Scientist: What surface does the binder cover on this target, a DUF4296 domain-containing protein from Fodinibius?

Colleague: A mostly helical one, where hydrophobic side chains lie among charged and polar ones. Every structure and binding outcome we discuss is computed, not measured.

Scientist: The target sequence is: MKWLSLLIFLLLLSTSSCSENPSKPDQLIKEDKYIDLMVELQLVRSYGETNSLDSLTVDSLTDEIFQKYETTDSVFVQSHNYYQQFPEKQLSRIEKAIERLKMDQVSDTTKQDTTTN

The starting design, a 94-residue minibinder, is: NKEAKKAIKRIKKAIKKLIKKLKKAPHIDPKDFFEVLRFLLKISFFRTQPPFDDDDIEELIKLEKELLKVNKEKAKGNKGFRRFFRFLLRSLRR

Computed backbone of the complex, before any changes:
């Protein structure tokens, strides 16, 4: 009796691999939100490297980002793995993320620059 | 495969050009830092893909290390760049 349940469980494990069409995770971060999250995480890593921050400090900043987007590291990793299976779209998402960051910086810098110089 | 190899080749050339530009400048310009971020994201992406040429991946890793080194050196002691960096991080908090 219990061997049948074990066999069914093993069969379910063997069918979890999809090679033809990538399956979406249950808690997929929407593409628009994912794009912002991806570049903010990279910015934190770059900040930590430039300032020689320890890993606990970088982890704390990373957790703040996940809290801001109301998500978790596990959900992000699953979403990231899904989106990376589409190479041309993923390269396009990277370009979009950089453009958004540039637009945010130009907007705020223009306010500051018009008052100071 | 053919498209990915072309993309890697174009990215290697662009990174070399950026490194050369950064080495000549006394300080890192905010526009150039956006290019650094762009290429760091692209390198990270290609390192997770099944590339066909181990020499290309080794060169990308070497370029990544050089880019980070130059970026860190040009950011060191630069108050304007550190202020810009903190400004970008402000959006992460509020």

Each candidate is compared with the parent, the best design so far. What happens with Q49E, in the loop after the binder's second helix?

Colleague: Q49 hydrogen-bonds to the backbone of target Q84. The swap is disfavored by the calculation. Glutamate only grazes target Q84 and Q85, probably because it lacks the amide hydrogen that a backbone carbonyl needs. Binder E3 also ends up near the like-charged target E88.

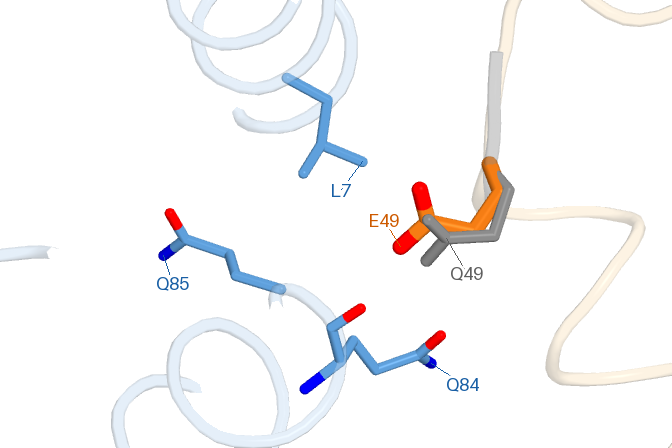
Q49E near target Q84 and Q85, with the old binder laid onto the new pose; close-ups show the old side chain gray, the new one orange and target residues blue. Dashes in these pictures mark polar contacts in a single prediction; the text follows the consensus of the predictions, so the two can differ.

Scientist: And F34Y, in the second helix?

Colleague: F34 lies against target L101, K102 and Q105. The calculation is indifferent to this swap. Tyrosine keeps the packing on L101 and K102 and hydrogen-bonds to Q105, so the ring appears to matter more than the hydroxyl. The parent stays, as it does after any tie.

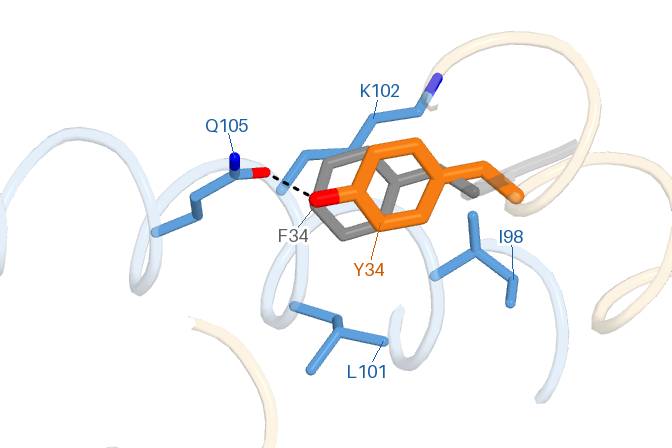
F34Y with target L101, K102 and Q105.

Scientist: What about F46M, L68V and R93E together?

Colleague: F46 rests on target L91, L68 in the third helix brushes target E49, and R93 in the fourth forms a salt bridge with target E64. This candidate is strongly disfavored, and no reliable pose emerges. Reversing the charge facing E64 could cause repulsion, but the swaps can't be separated.

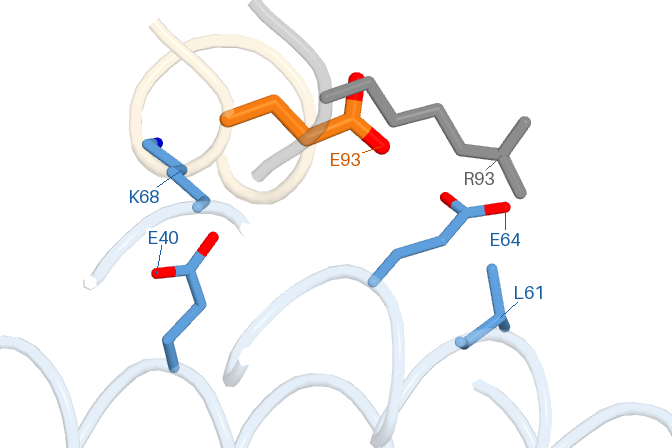
R93E with target E40, L61, E64 and K68.

Scientist: Suppose we combine R38A and K42W.

Colleague: Both old residues form salt bridges with target E95. R38 also touches target I98 and sits near the like-charged K102, while K42 lies across L91 and I94. The calculation strongly disfavors the pair and cannot place the binder with confidence. Removing both partners of E95 is a plausible cause, as is tryptophan's bulk.

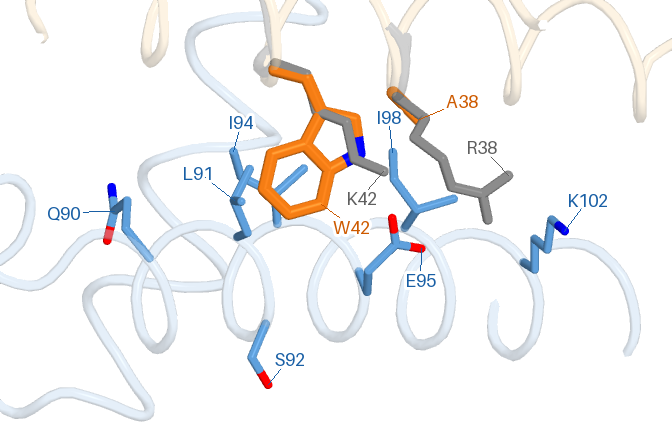
R38A and K42W near target L91, I94, E95 and I98, with the variant laid onto the earlier design's pose.

Scientist: How does E35R fare?

Colleague: E35 only just reaches target K102. The swap is disfavored. Arginine finds no lasting contact, and I suspect even a loosely placed acid suits the neighborhood of that lysine better than another positive charge.

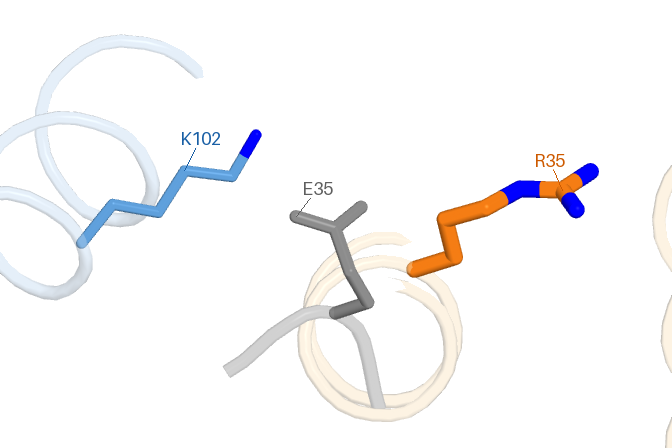
E35R with target K102.

Scientist: Take K72H, R82Y and L88H.

Colleague: K72 hydrogen-bonds to target S52, R82 skims target N51, and L88 sits against target L43 and L101. The set is heavily disfavored by the calculation. H72 shifts to target T50 and bonds to its backbone, Y82 has no stable partner, and binder F85 loses T50. H88 keeps leucine's neighbors, but a polar ring may suit them poorly. No single swap can be blamed.

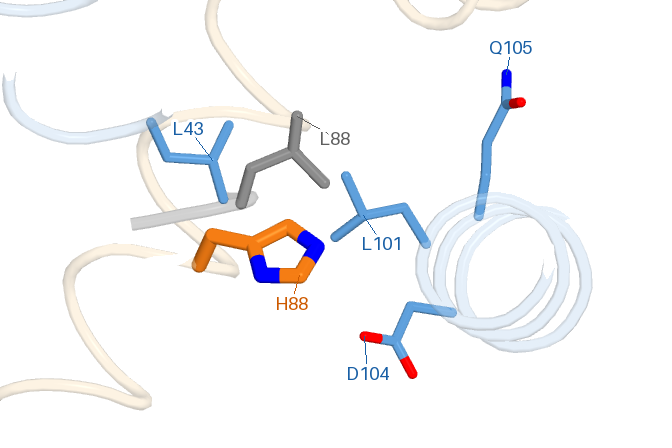
L88H with target L43 and L101.

Scientist: What of A75V, S91R and R93L?

Colleague: A75 is at the edge of contact with target T50, as S91 is with target K68, and R93 has its bridge to E64. The calculation favors this candidate, which becomes the parent. V75 packs against T50. R91 forms salt bridges with target D36, E40 and D104, lies along L101, and makes a backbone hydrogen bond with K68 despite their like charges. L93 hardly reaches E64 or K68. Arginine amid those acids is an appealing explanation, though nothing isolates it.

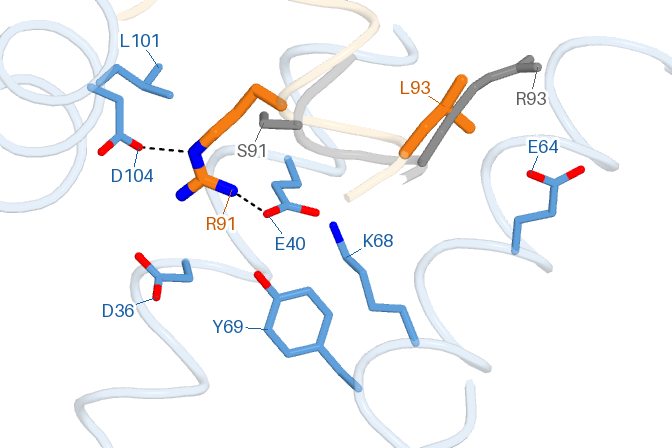
S91R and R93L with target D36, E40, E64, K68 and D104.

Scientist: Does L92I change anything?

Colleague: L92 contacts target E40, L43 and V44, with a backbone hydrogen bond to K68. The result is about level with the parent. Isoleucine instead packs against target L43 and I65, so this hydrophobic patch seems to accept either shape.

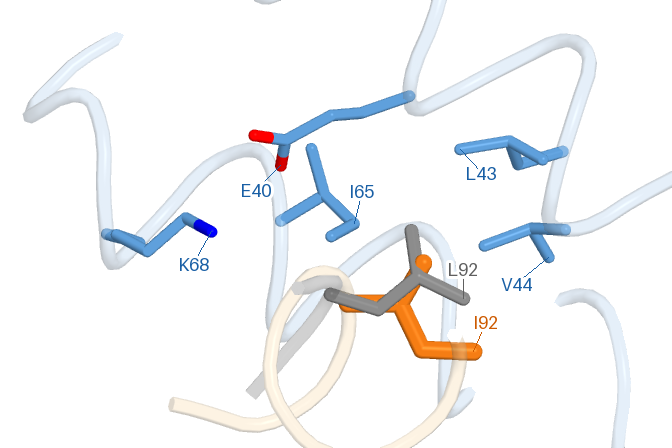
L92I with target L43, V44 and I65.

Scientist: How about L37H, L68M and F85A?

Colleague: L37 rests on target Q42 and L43, L68 on target E49, and F85 on target Y47 and T50. Together the swaps are strongly disfavored. H37 hydrogen-bonds to Q42 and S46 but leaves L43, M68 has no consistent contact, and A85 keeps only Y47. Binder K72 also loses its bond to S52. The new polar contacts probably can't repay so much lost packing.

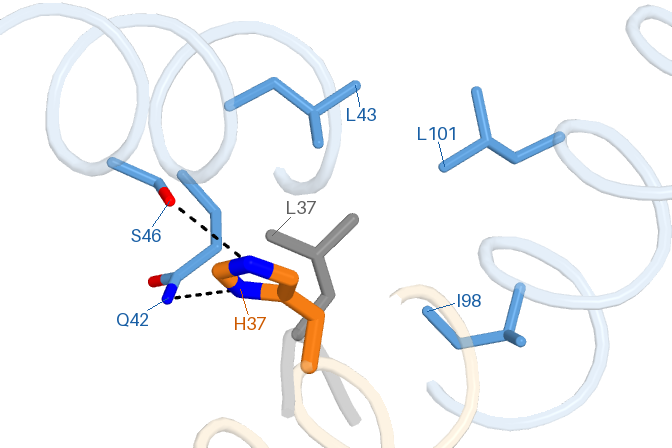
L37H with target Q42, L43 and S46.

Scientist: And E35Y with K72T?

Colleague: E35 grazes target K102, while K72 lies on target T50 and bonds to S52. The calculation disfavors the pair. Y35 holds no contact, and the shorter T72 keeps T50 but misses S52. Losing the acid could matter, as with E35R, and so could losing lysine's reach.

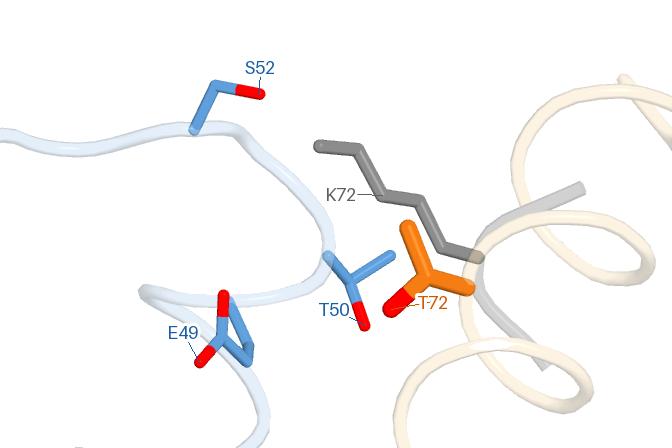
K72T with target T50 and S52.

Scientist: What does L37Y do alone?

Colleague: It replaces the leucine against target Q42 and L43. The swap is sharply disfavored, leaving no trustworthy pose. The site may be too tight for a ring, which would also fit the candidate containing histidine there.

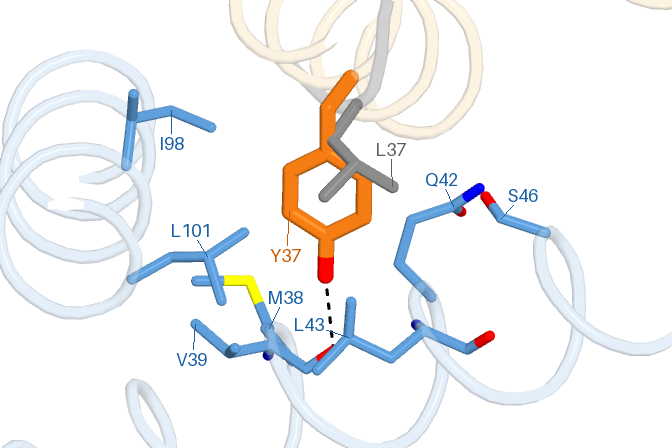
L37Y with target V39, Q42, L43 and S46.

Scientist: What about P26N and H27Q, in a binder loop?

Colleague: Neither old residue has a persistent target contact. The calculation has no real preference. The new residues also stay clear, which probably explains the tie, although binder R91 loses its packing against target D104.

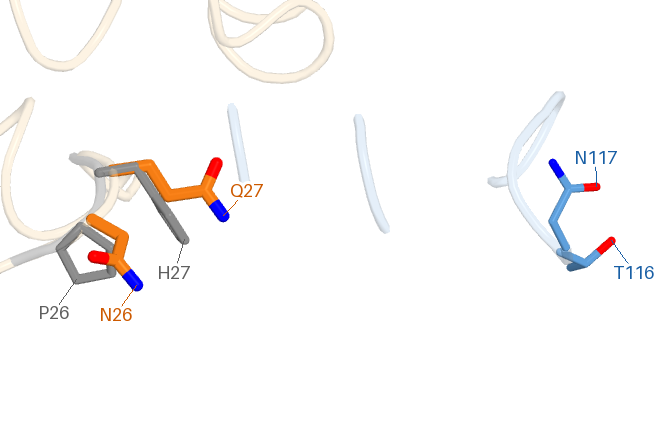
P26N and H27Q with target T116 and N117.

Scientist: And H27Q paired with F85V?

Colleague: H27 is off the interface, and F85 covers target Y47 and T50. This pair is disfavored. Q27 stays unengaged and V85 keeps only Y47, though binder L89 gains target L43. Since H27Q appears harmless in the previous candidate, the smaller side chain at 85 is the likelier cause. Alanine there also loses T50.

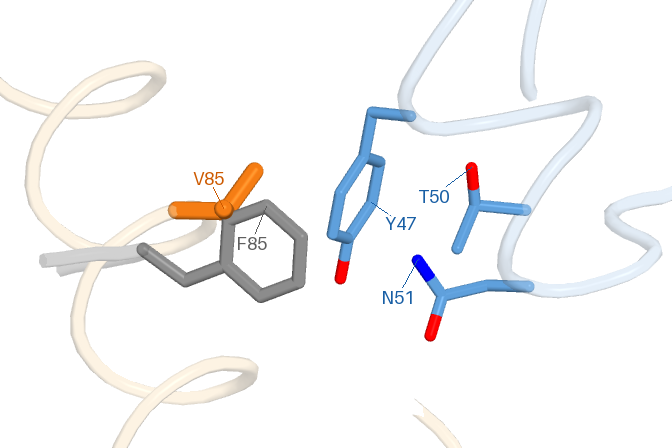
F85V with target Y47, T50 and N51.

Scientist: How does L93F compare?

Colleague: L93 makes glancing contact with target E64 and K68. The swap is neither favored nor disfavored. Phenylalanine settles against target L61, E64 and I65, and the contacts don't explain why that extra packing brings no predicted gain.

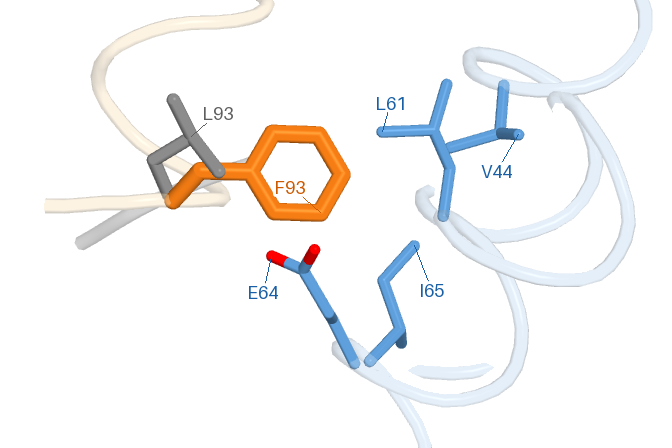
L93F with target L61, E64 and I65.

Scientist: And L89I?

Colleague: L89 leans on target Y47. The calculation rates the two designs about equally. Isoleucine adds target L43 and V44, and binder L93 gains E64, but binder L68 loses target E49. Those shifts may offset one another.

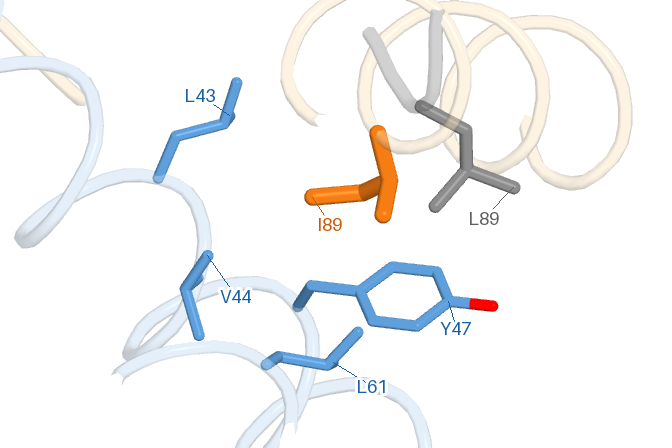
L89I with target L43, V44 and Y47.

Scientist: Consider H27L, L37M and K42L.

Colleague: H27 has no regular partner, L37 meets target Q42 and L43, and K42 spans target L91 and I94 while pairing with E95. The combination is disfavored by the calculation. L27 stays unengaged, M37 adds target L101, and binder P30 gains Q105. L42, however, retains only I94. Losing the E95 bridge and L91 is a likely cost, consistent with the earlier candidate containing K42W, but neither tests that position alone.

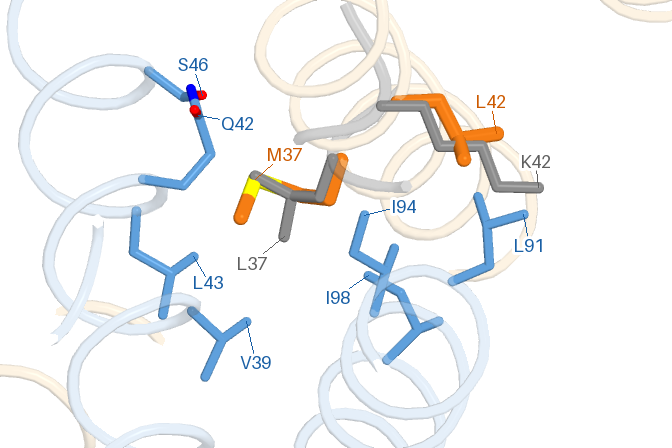
L37M and K42L with target Q42, L43, L91 and I94.

Scientist: What happens with L68K?

Colleague: Binder L68 lies against target E49. The calculation favors the swap, and it carries forward into the parent. Lysine keeps the packing and adds a salt bridge to E49, although binder L40 loses target Q42. Its hydrocarbon stem can probably stand in for leucine while its tip supplies a charge that valine and methionine lack.

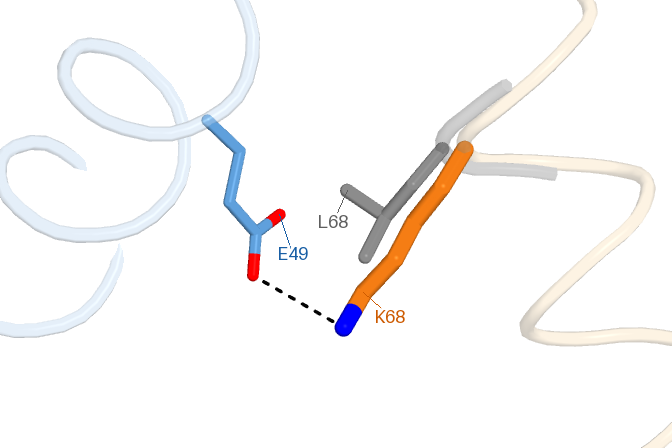
Binder L68K with target E49.

Scientist: And F45W?

Colleague: F45 nestles against target Q84, P87, Q90 and L91. Tryptophan is disfavored. It keeps those neighbors and bonds to the Q84 backbone. Elsewhere, binder L41 gains target M38, F87 gains D104 and R90 pairs with D108, but binder F33 loses target L43 and F46 loses L91. The larger ring may disturb the fit around it.

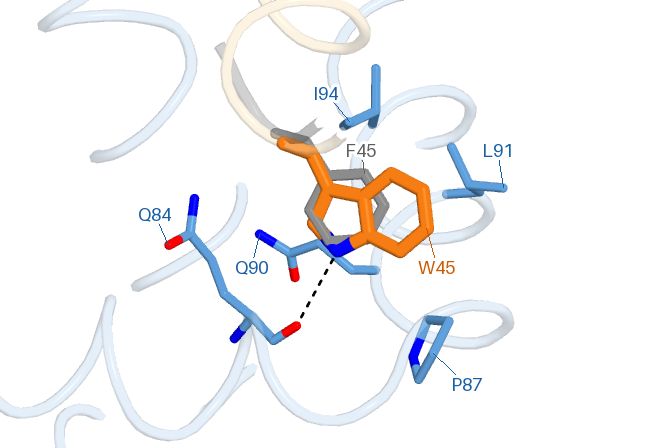
F45W with target Q84, P87, Q90 and L91.

Scientist: What about L88V with L89M?

Colleague: In this parent, L88 only brushes target L43, and L89 rests on target Y47. The pair is favored by the calculation and is kept. V88 packs against L43 and Y47, while M89 stays on Y47. Binder L40 regains target Q42, F87 gains D104 and R83 forms a salt bridge with D113, though F33 loses L43. The fourth helix may seat better, but neither swap can take the credit alone.

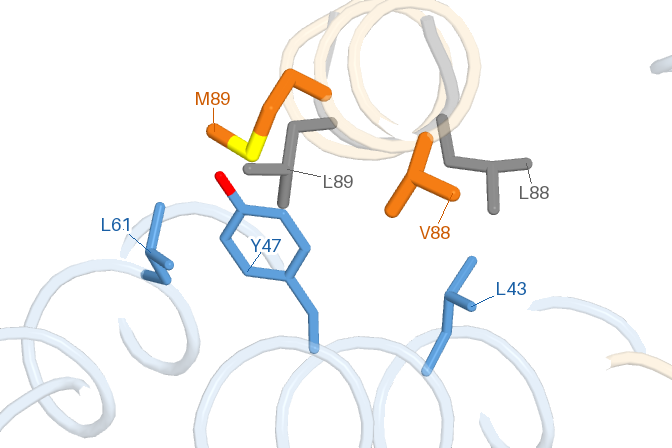
L88V and L89M with target L43, Y47 and L61.

Scientist: Which design is best overall?

Colleague: That one, carrying L68K, A75V, L88V, L89M, S91R and R93L. The calculation strongly favors it over the start and predicts its interface with confidence. Its sequence is: NKEAKKAIKRIKKAIKKLIKKLKKAPHIDPKDFFEVLRFLLKISFFRTQPPFDDDDIEELIKLEKELKKVNKEKVKGNKGFRRFFRFVMRRLLR

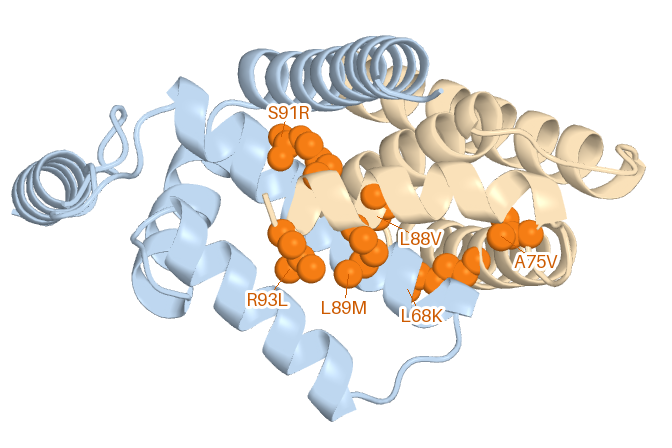
The whole final complex, with the target pale blue, the binder pale orange and side chains that differ from the start as orange spheres.

Scientist: So what does this target want from a binder?

Colleague: The predictions favor hydrophobic packing from the binder's second and fourth helices. That means leucine at 37 against target Q42 and L43, phenylalanine at 45 against P87 and L91, and an aromatic at 34 over L101. A large side chain at binder 85 covers target Y47 and T50, while aliphatic ones at 88, 89 and 92 meet the patch around L43, V44 and Y47.

They also favor positive side chains facing the target's acids. Binder K68 opposite target E49 is the clearest case, while R38 and K42 at E95, and R91 at E40 and D104, are supported only by combined swaps. Keep binder E35 near target K102, Q49 at the Q84 backbone, and probably K72 at S52.

The predictions argue against a ring at binder 37, tryptophan at 45, a small residue at 85, arginine at 35 and glutamate at 49. Binder positions 26 and 27 look tolerant, and extra contacts alone, as with L93F, need not improve predicted binding.